The binder covered a patch of strands on the KH-like domain of the GTPase Der from Chloroflexus aggregans, together with the beginning of a neighbouring helix and the loops around them. Aromatic and aliphatic side chains formed the middle of this surface, and several arginines stood along its rim. All structures and outcomes described here were computed, so each change in binding is a prediction and none was measured.

The target sequence was: KRIPTSELNNFLREVVVQQPPMAVKKGAHLRLYYAVQPQTEPPVFLFFANDSELVHWSYARYLENRLRERYGFQGTPIVIVFRSRE

The starting binder, a 92-residue minibinder, was: SLEEEKLKEQIGIVMDSLEVMLEFKFGKESLLDDADYNLNVLNELLEKFPKYADITEKLIEKVKKVKEKIEKGEDVKEDLKDIIKIIRKFKQ

Here is the predicted structure of the unmutated complex.
């Protein structure tokens, strides 16, 4: 099962609005600006951030839980990867 | 300028998408989906930043050509690399 890129990015915007990520470093705020599912077996979700080191583990778990809630994947291992452009 | 930096940041989304298309083995339908997503982003940028229409329209035309090649089952690796190079040069 592959989620279309436009749908996944709508999902990203919705979940970020519902629970914005907390700042991890002084003066820095995490921004997630692009999502794509490049692989289906296993499902791999790639999220692009301004700085992947700003992603707190609890926020990654939040994103995973929202993916499972929206799209199923219950009992299926999924891989979530954060990548920074910079 | 602030407007130019904002455009460069958002054009970077297109570059990231194209790099993913190069990095992973997508099926034809997935490649077309990503190409359409990139066209949507670029069309929004064209509307929002009309001062930069020259570069934005150039990118739109090149992504449209990539989409046509994907529909024909043609290899687009070099075309994607060309677009990425253009974006990198613009962002400098």
């Amino acid at each position: 099962k592959r989620i279309p890129t436009s749908e996944l990015n709508n999902f990203l915007r919705e979940v970020v609005v519902q629970q914005p990520p907390m700042a991890v470093k002084k003066g820095a705020h995490l921004r997630l600006y692009y999502a794509v599912q490049p692989q289906t077996e296993p499902p791999v979700f790639l999220f692009f951030a301004n700085d992947s080191e700003l992603v707190h583990w609890s926020y990654a778990r939040y994103l995973e839980n929202r993916l499972r809630e929206r799209y199923g994947f219950q009992g299926t291992p999924i891989v979530i990867v954060f990548r920074s452009r910079e | 300028s602030l407007e130019e930096e904002k455009l460069k940041e958002q054009i970077g989304i297109v570059m990231d998408s194209l790099e993913v298309m190069l990095e992973f083995k997508f099926g034809k339908e997935s490649l077309l989906d990503d190409a359409d997503y990139n066209l949507n982003v670029l069309n929004e940028l064209l509307e929002k930043f009309p001062k930069y229409a020259d570069i934005t329209e150039k990118l739109i035309e090149k992504v449209k050509k990539v989409k046509e090649k994907i529909e024909k089952g043609e290899d687009v690796k070099e075309d994607l690399k060309d677009i990425i190079k253009i974006i990198r040069k613009f962002k400098q």

In the starting model, binder helix 1 lay across the strands, with I13, D16, S17 and V20 against target Y33, Y34, V36 and F48. The following loop placed binder F24 and F26 on target P38, and helix 2 met the target's N-terminal segment from R2 to N9. Each mutant was made from, and compared with, the best design at that point, called the parent sequence.

The first mutant combined D33P and Y37R in helix 2, and it ranked worse than the start. Binder D33 had formed a salt bridge with target R2 and hydrogen bonds with T5, while binder Y37 had rested on target T5, S6, N9 and Y34. The mutant could not be placed reliably on the target, so its contacts were unknown. Proline tends to disrupt helices and arginine lacks an aromatic ring, but the two effects could not be separated.

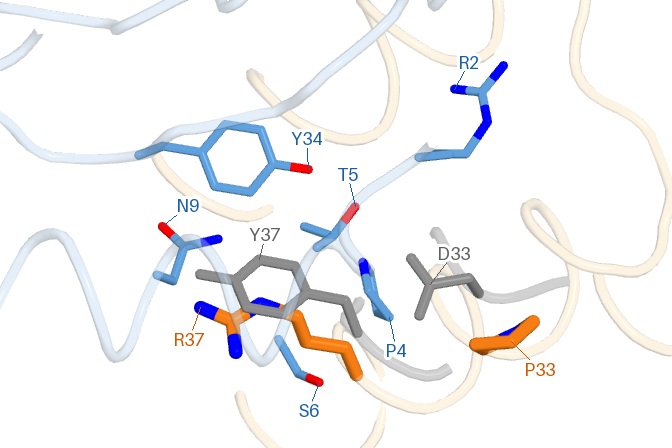
Binder swaps D33P and Y37R are shown with target R2, P4, T5, S6, N9 and Y34, with old side chains in gray, new ones in orange and target residues in blue. Here and below, any dashes link polar atoms that lie close in one sampled model; only those that persist from model to model count as bonds in the text.

With L18A in helix 1 and F26L in the loop, predicted binding was far stronger. Binder position 18 had no steady contact with the target as either residue, and L26 lay against target P38 as the phenylalanine had. Nearby, binder D16 gained contact with target Y34, while binder S17 lost its hydrogen bond to that tyrosine. These small shifts did not explain so large a gain, and neither swap could be credited alone. Both entered the parent sequence.

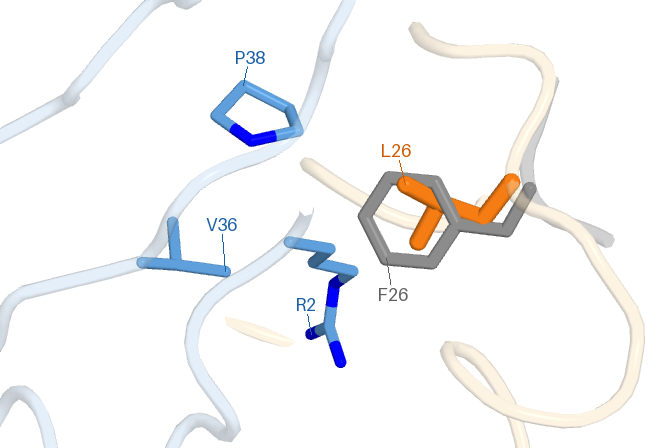
Binder swap F26L is shown beside target R2, V36 and P38.

The helix 1 swap G12E was expected to reduce affinity. The glycine had only grazed target R85, whereas the glutamate lay against it and formed a salt bridge, so the contacts alone would have suggested an improvement. One possibility was that the new pair did not repay the cost of stripping water from a carboxylate, especially as binder D16 already paired with the same arginine. The glycine was retained.

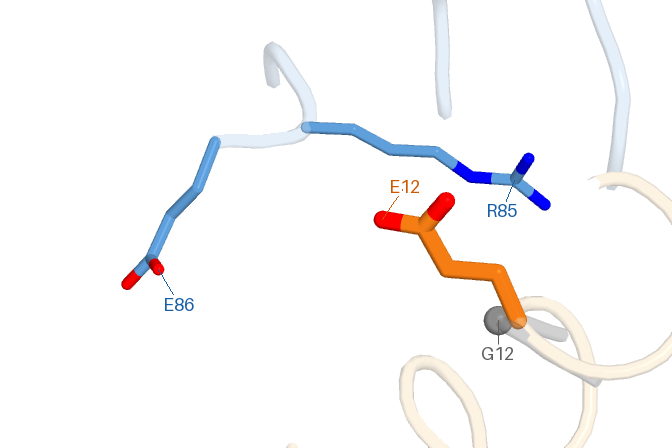
Binder swap G12E is shown with target R85 and E86.

Predicted affinity fell with E9R, earlier in the same helix. The arginine kept the contact with target Y33 and the backbone hydrogen bond to target R85, but the salt bridge to target R31 gave way to a close approach of like charges. Repulsion in place of attraction was the likely cause, and binder E9 stayed.

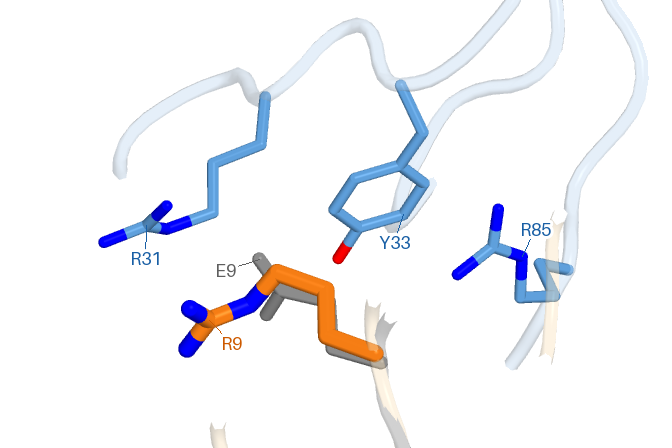
Binder swap E9R is shown among target R31, Y33 and R85.

K6L left predicted binding essentially unchanged. Neither lysine nor leucine at this helix 1 position made a lasting contact with the target, which was consistent with the indifference to charge there. The swap was not carried forward.

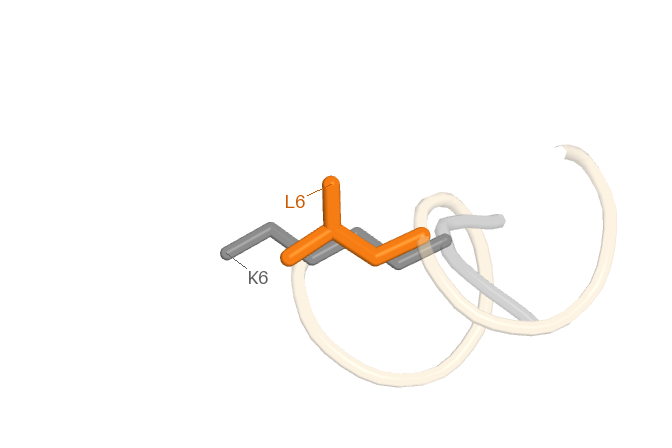
Binder swap K6L is shown alone, as no target residue was near enough to draw.

The Y37Q mutant ranked far worse than the parent sequence. In helix 2, the tyrosine's broad contact with target T5, S6, N9 and Y34 was replaced by a hydrogen bond from glutamine to the backbone of target S6. Neighbouring residues were also affected: binder D33 and D34 both lost their salt bridges to target R2, and D33 lost a hydrogen bond to target T5, although D34 gained packing there. The ring probably supplied packing that the new hydrogen bond could not replace, and it was kept.

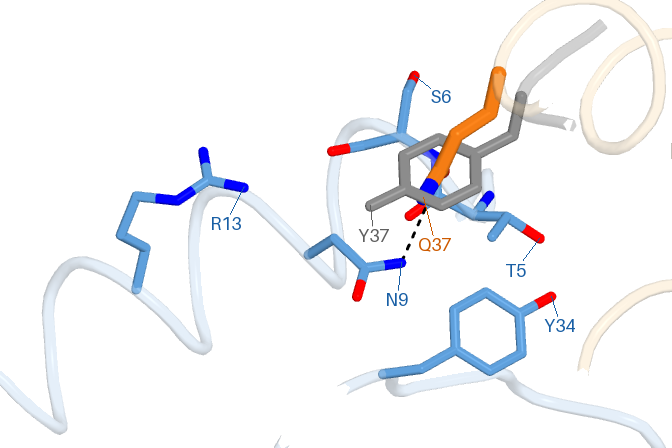
Binder swap Y37Q is shown with target T5, S6, N9, R13 and Y34.

Together, I13F in helix 1 and D33Y in helix 2 were predicted to destabilize the complex greatly. In the parent sequence, I13 sat against target Y34, and D33 engaged target R2, P4 and T5. No trustworthy arrangement of the mutant complex emerged. Both swaps added bulk, and D33Y also removed a charge complementary to target R2, so either or both could have been responsible. Neither was adopted.

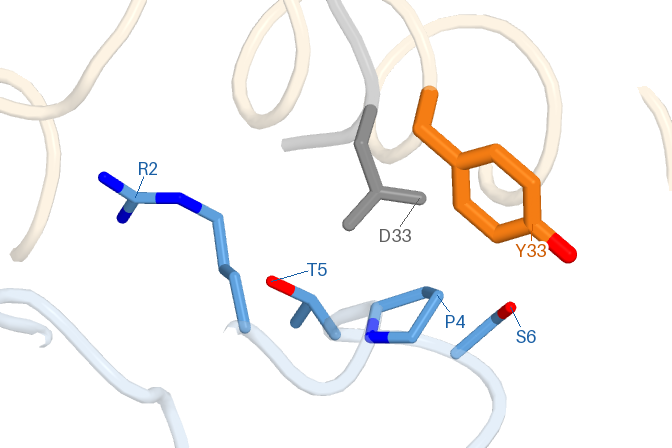
Binder swap D33Y is shown next to target R2, P4, T5 and S6.

For D16E in helix 1 with F24I in the loop, predicted binding was far weaker. Binder D16 had fitted against target Y34 and F48 while pairing with R85, and binder F24 had covered target P38. The mutant's position was too uncertain for new contacts to be assigned. Glutamate might have been too long for the site, or the branched isoleucine a poor substitute for a flat ring against proline. The parent sequence stood.

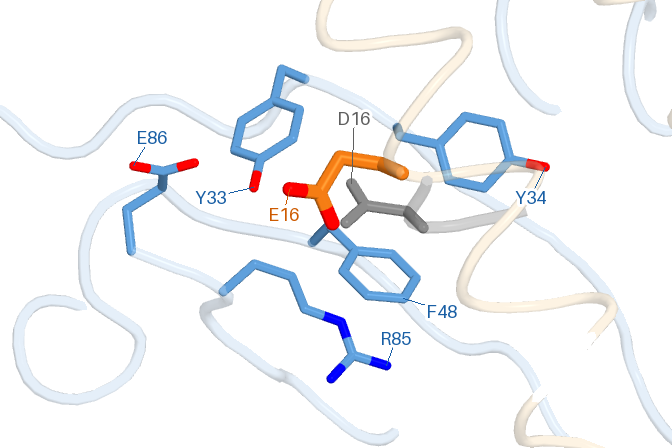
Binder swap D16E is shown with target Y33, Y34, F48, R85 and E86.

V20I, in helix 1, lowered predicted affinity. Isoleucine preserved the valine's contacts with target V36 and F48 and also reached L46. The added contact did not account for the loss, although a site already well filled by valine might have accepted another methyl group only with strain. Valine remained in place.

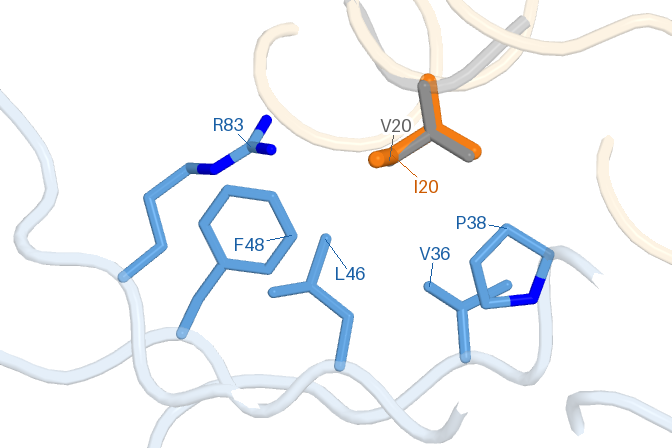
Binder swap V20I is shown against target V36, P38, L46, F48 and R83.

The adjacent swap E19Y was expected to enhance affinity. The glutamate had made no steady contact with the target, whereas the tyrosine lay against target E86 and formed a hydrogen bond with it. The gain plausibly came from extending the interface to this loop residue, perhaps helped by removing a negative charge from its vicinity. Y19 became part of the parent sequence.

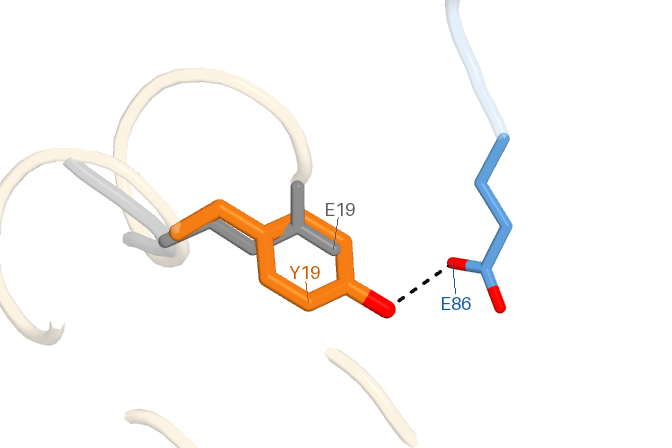
Binder swap E19Y is shown beside target E86.

Predicted affinity rose with D34E in helix 2. Like the aspartate, the glutamate formed a salt bridge with target R2 and a hydrogen bond with T5, but it also packed against T5 and hydrogen-bonded to target Y34. Elsewhere, binder F24 gained contact with target L46, and binder D33 packed against target R2. The extra methylene apparently let the same charge reach another partner without giving up the old ones. This swap was carried forward.

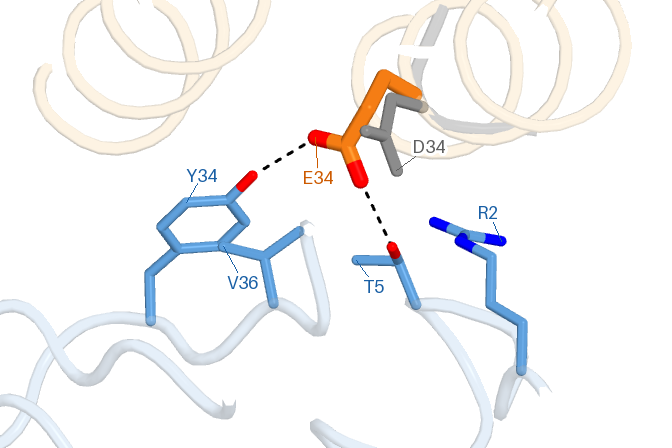
Binder swap D34E is shown with target R2, T5, Y34 and V36.

At the same position, E34A ranked worse than the new parent sequence. Alanine only brushed target T5 and Y34, and the glutamate's salt bridge and hydrogen bonds were gone. Binder E29 took up a salt bridge with target R2, but binder S30 and D33 no longer packed against that arginine, and D33 lost its hydrogen bond to the backbone of target T5. The result supported a role for the carboxylate of E34, which was retained.

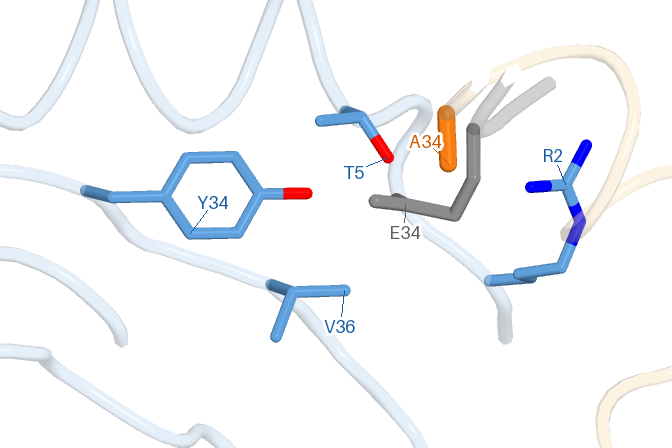
Binder swap E34A is shown near target R2, T5, Y34 and V36.

A mutant carrying Y19F in helix 1 and R88K in helix 4 ranked about level with the parent sequence. Phenylalanine still lay against target E86 but could not hydrogen-bond to it, and lysine scarcely reached E86, with which binder R88 had formed a salt bridge. Binder E34 also lost its salt bridge to target R2. The polar contacts with E86 therefore seemed to contribute little, although opposing effects of the two swaps could not be excluded. The pair was not kept.

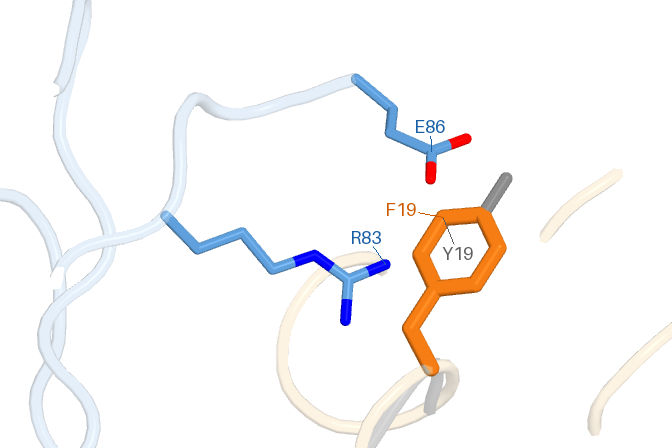
Binder swap Y19F is shown with target R83 and E86.

Combining E9I in helix 1 with S30W in helix 2 was predicted to destabilize the complex. Isoleucine maintained the contact with target Y33 and the backbone hydrogen bond to R85, but gave up the salt bridge with R31. Tryptophan spread over target R2, P38, Q39 and T40, without the serine's hydrogen bond to R2. The wider packing may have failed to make up for the lost polar interactions, but the share of each swap was unknown, and both were set aside.

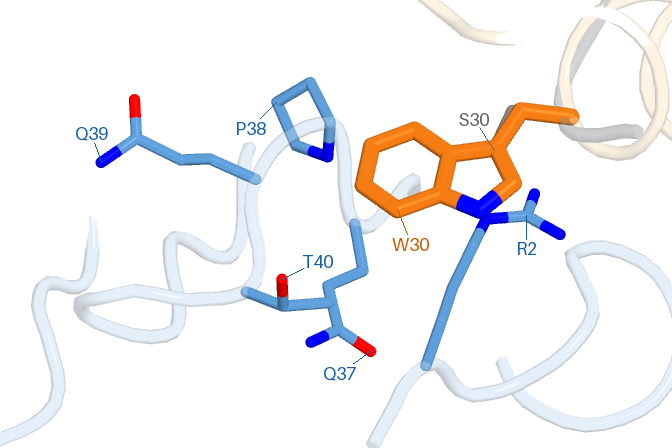
Binder swap S30W is shown with target R2, Q37, P38, Q39 and T40.

Predicted binding was weaker for Y37S. Serine touched only target T5, leaving the tyrosine's contacts with target S6, N9 and Y34 unreplaced. As with glutamine, a smaller polar side chain seemed unable to stand in for the ring across this part of the target. The parent sequence kept its tyrosine.

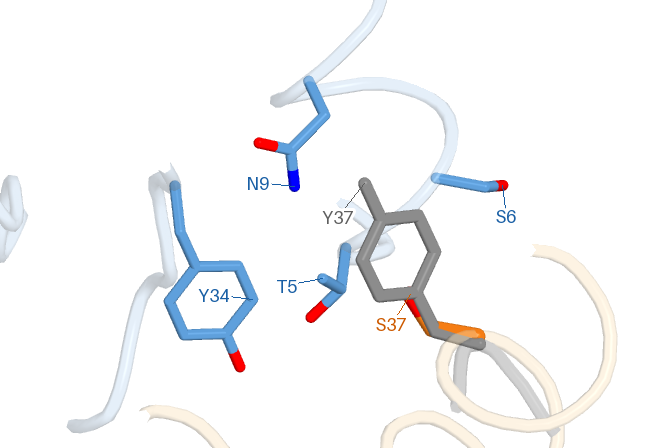
Binder swap Y37S is shown against target T5, S6, N9 and Y34.

S30E, in helix 2, made no appreciable difference to predicted affinity. Glutamate stayed against target R2 but lost the serine's hydrogen bond and formed no salt bridge, and binder D33 ceased to pack against that arginine. The hydrogen bond thus appeared dispensable, and placing an acid near an arginine did not guarantee an ion pair. Serine was retained.

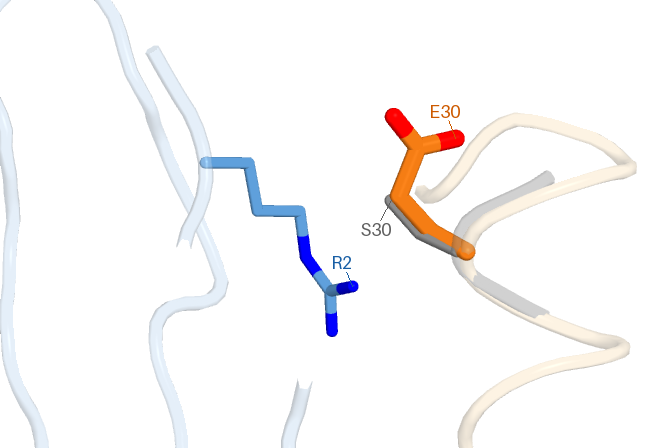
Binder swap S30E is shown beside target R2.

The best design overall carried L18A, E19Y, F26L and D34E. It ranked far better than the start, and its interface was modelled with confidence.

Its sequence was: SLEEEKLKEQIGIVMDSAYVMLEFKLGKESLLDEADYNLNVLNELLEKFPKYADITEKLIEKVKKVKEKIEKGEDVKEDLKDIIKIIRKFKQ

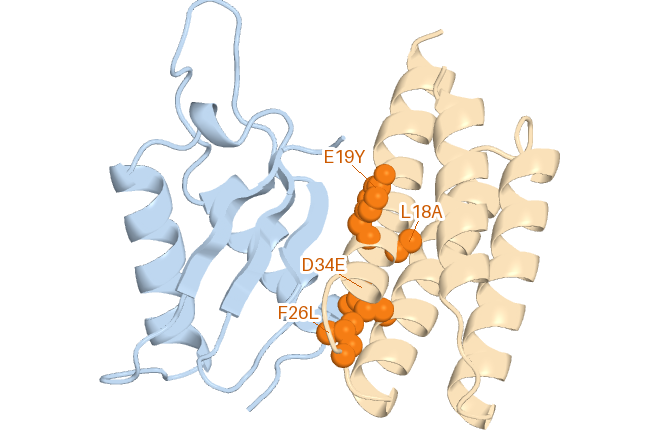
The whole final complex is shown with the target in pale blue, the binder in pale orange and the side chains changed by L18A, E19Y, F26L and D34E as orange spheres.

Taken together, the predictions favored a binder with closely fitted side chains over the target's strands and acids at particular points along its basic rim. On helix 1, valine was preferred to isoleucine at position 20, facing target V36 and F48, and glutamate to arginine at position 9, facing target R31. An aromatic residue at position 19 was favored against target E86, with its hydroxyl apparently optional. On helix 2, position 34 was best served by glutamate, which reached target R2, T5 and Y34, and position 37 by tyrosine, which spanned the target helix and Y34. Binder A18 and L26 were favored as a pair. Binder I13, D16, F24 and D33 also carried the interface, although the case for keeping each came only from double mutants.

The predictions argued against a positive charge beside target R31, against shortening binder E34, and against replacing the ring of binder Y37 with a smaller polar group. They also disfavored glutamate in place of binder G12 and isoleucine in place of V20, where a larger side chain added contacts yet lowered predicted affinity.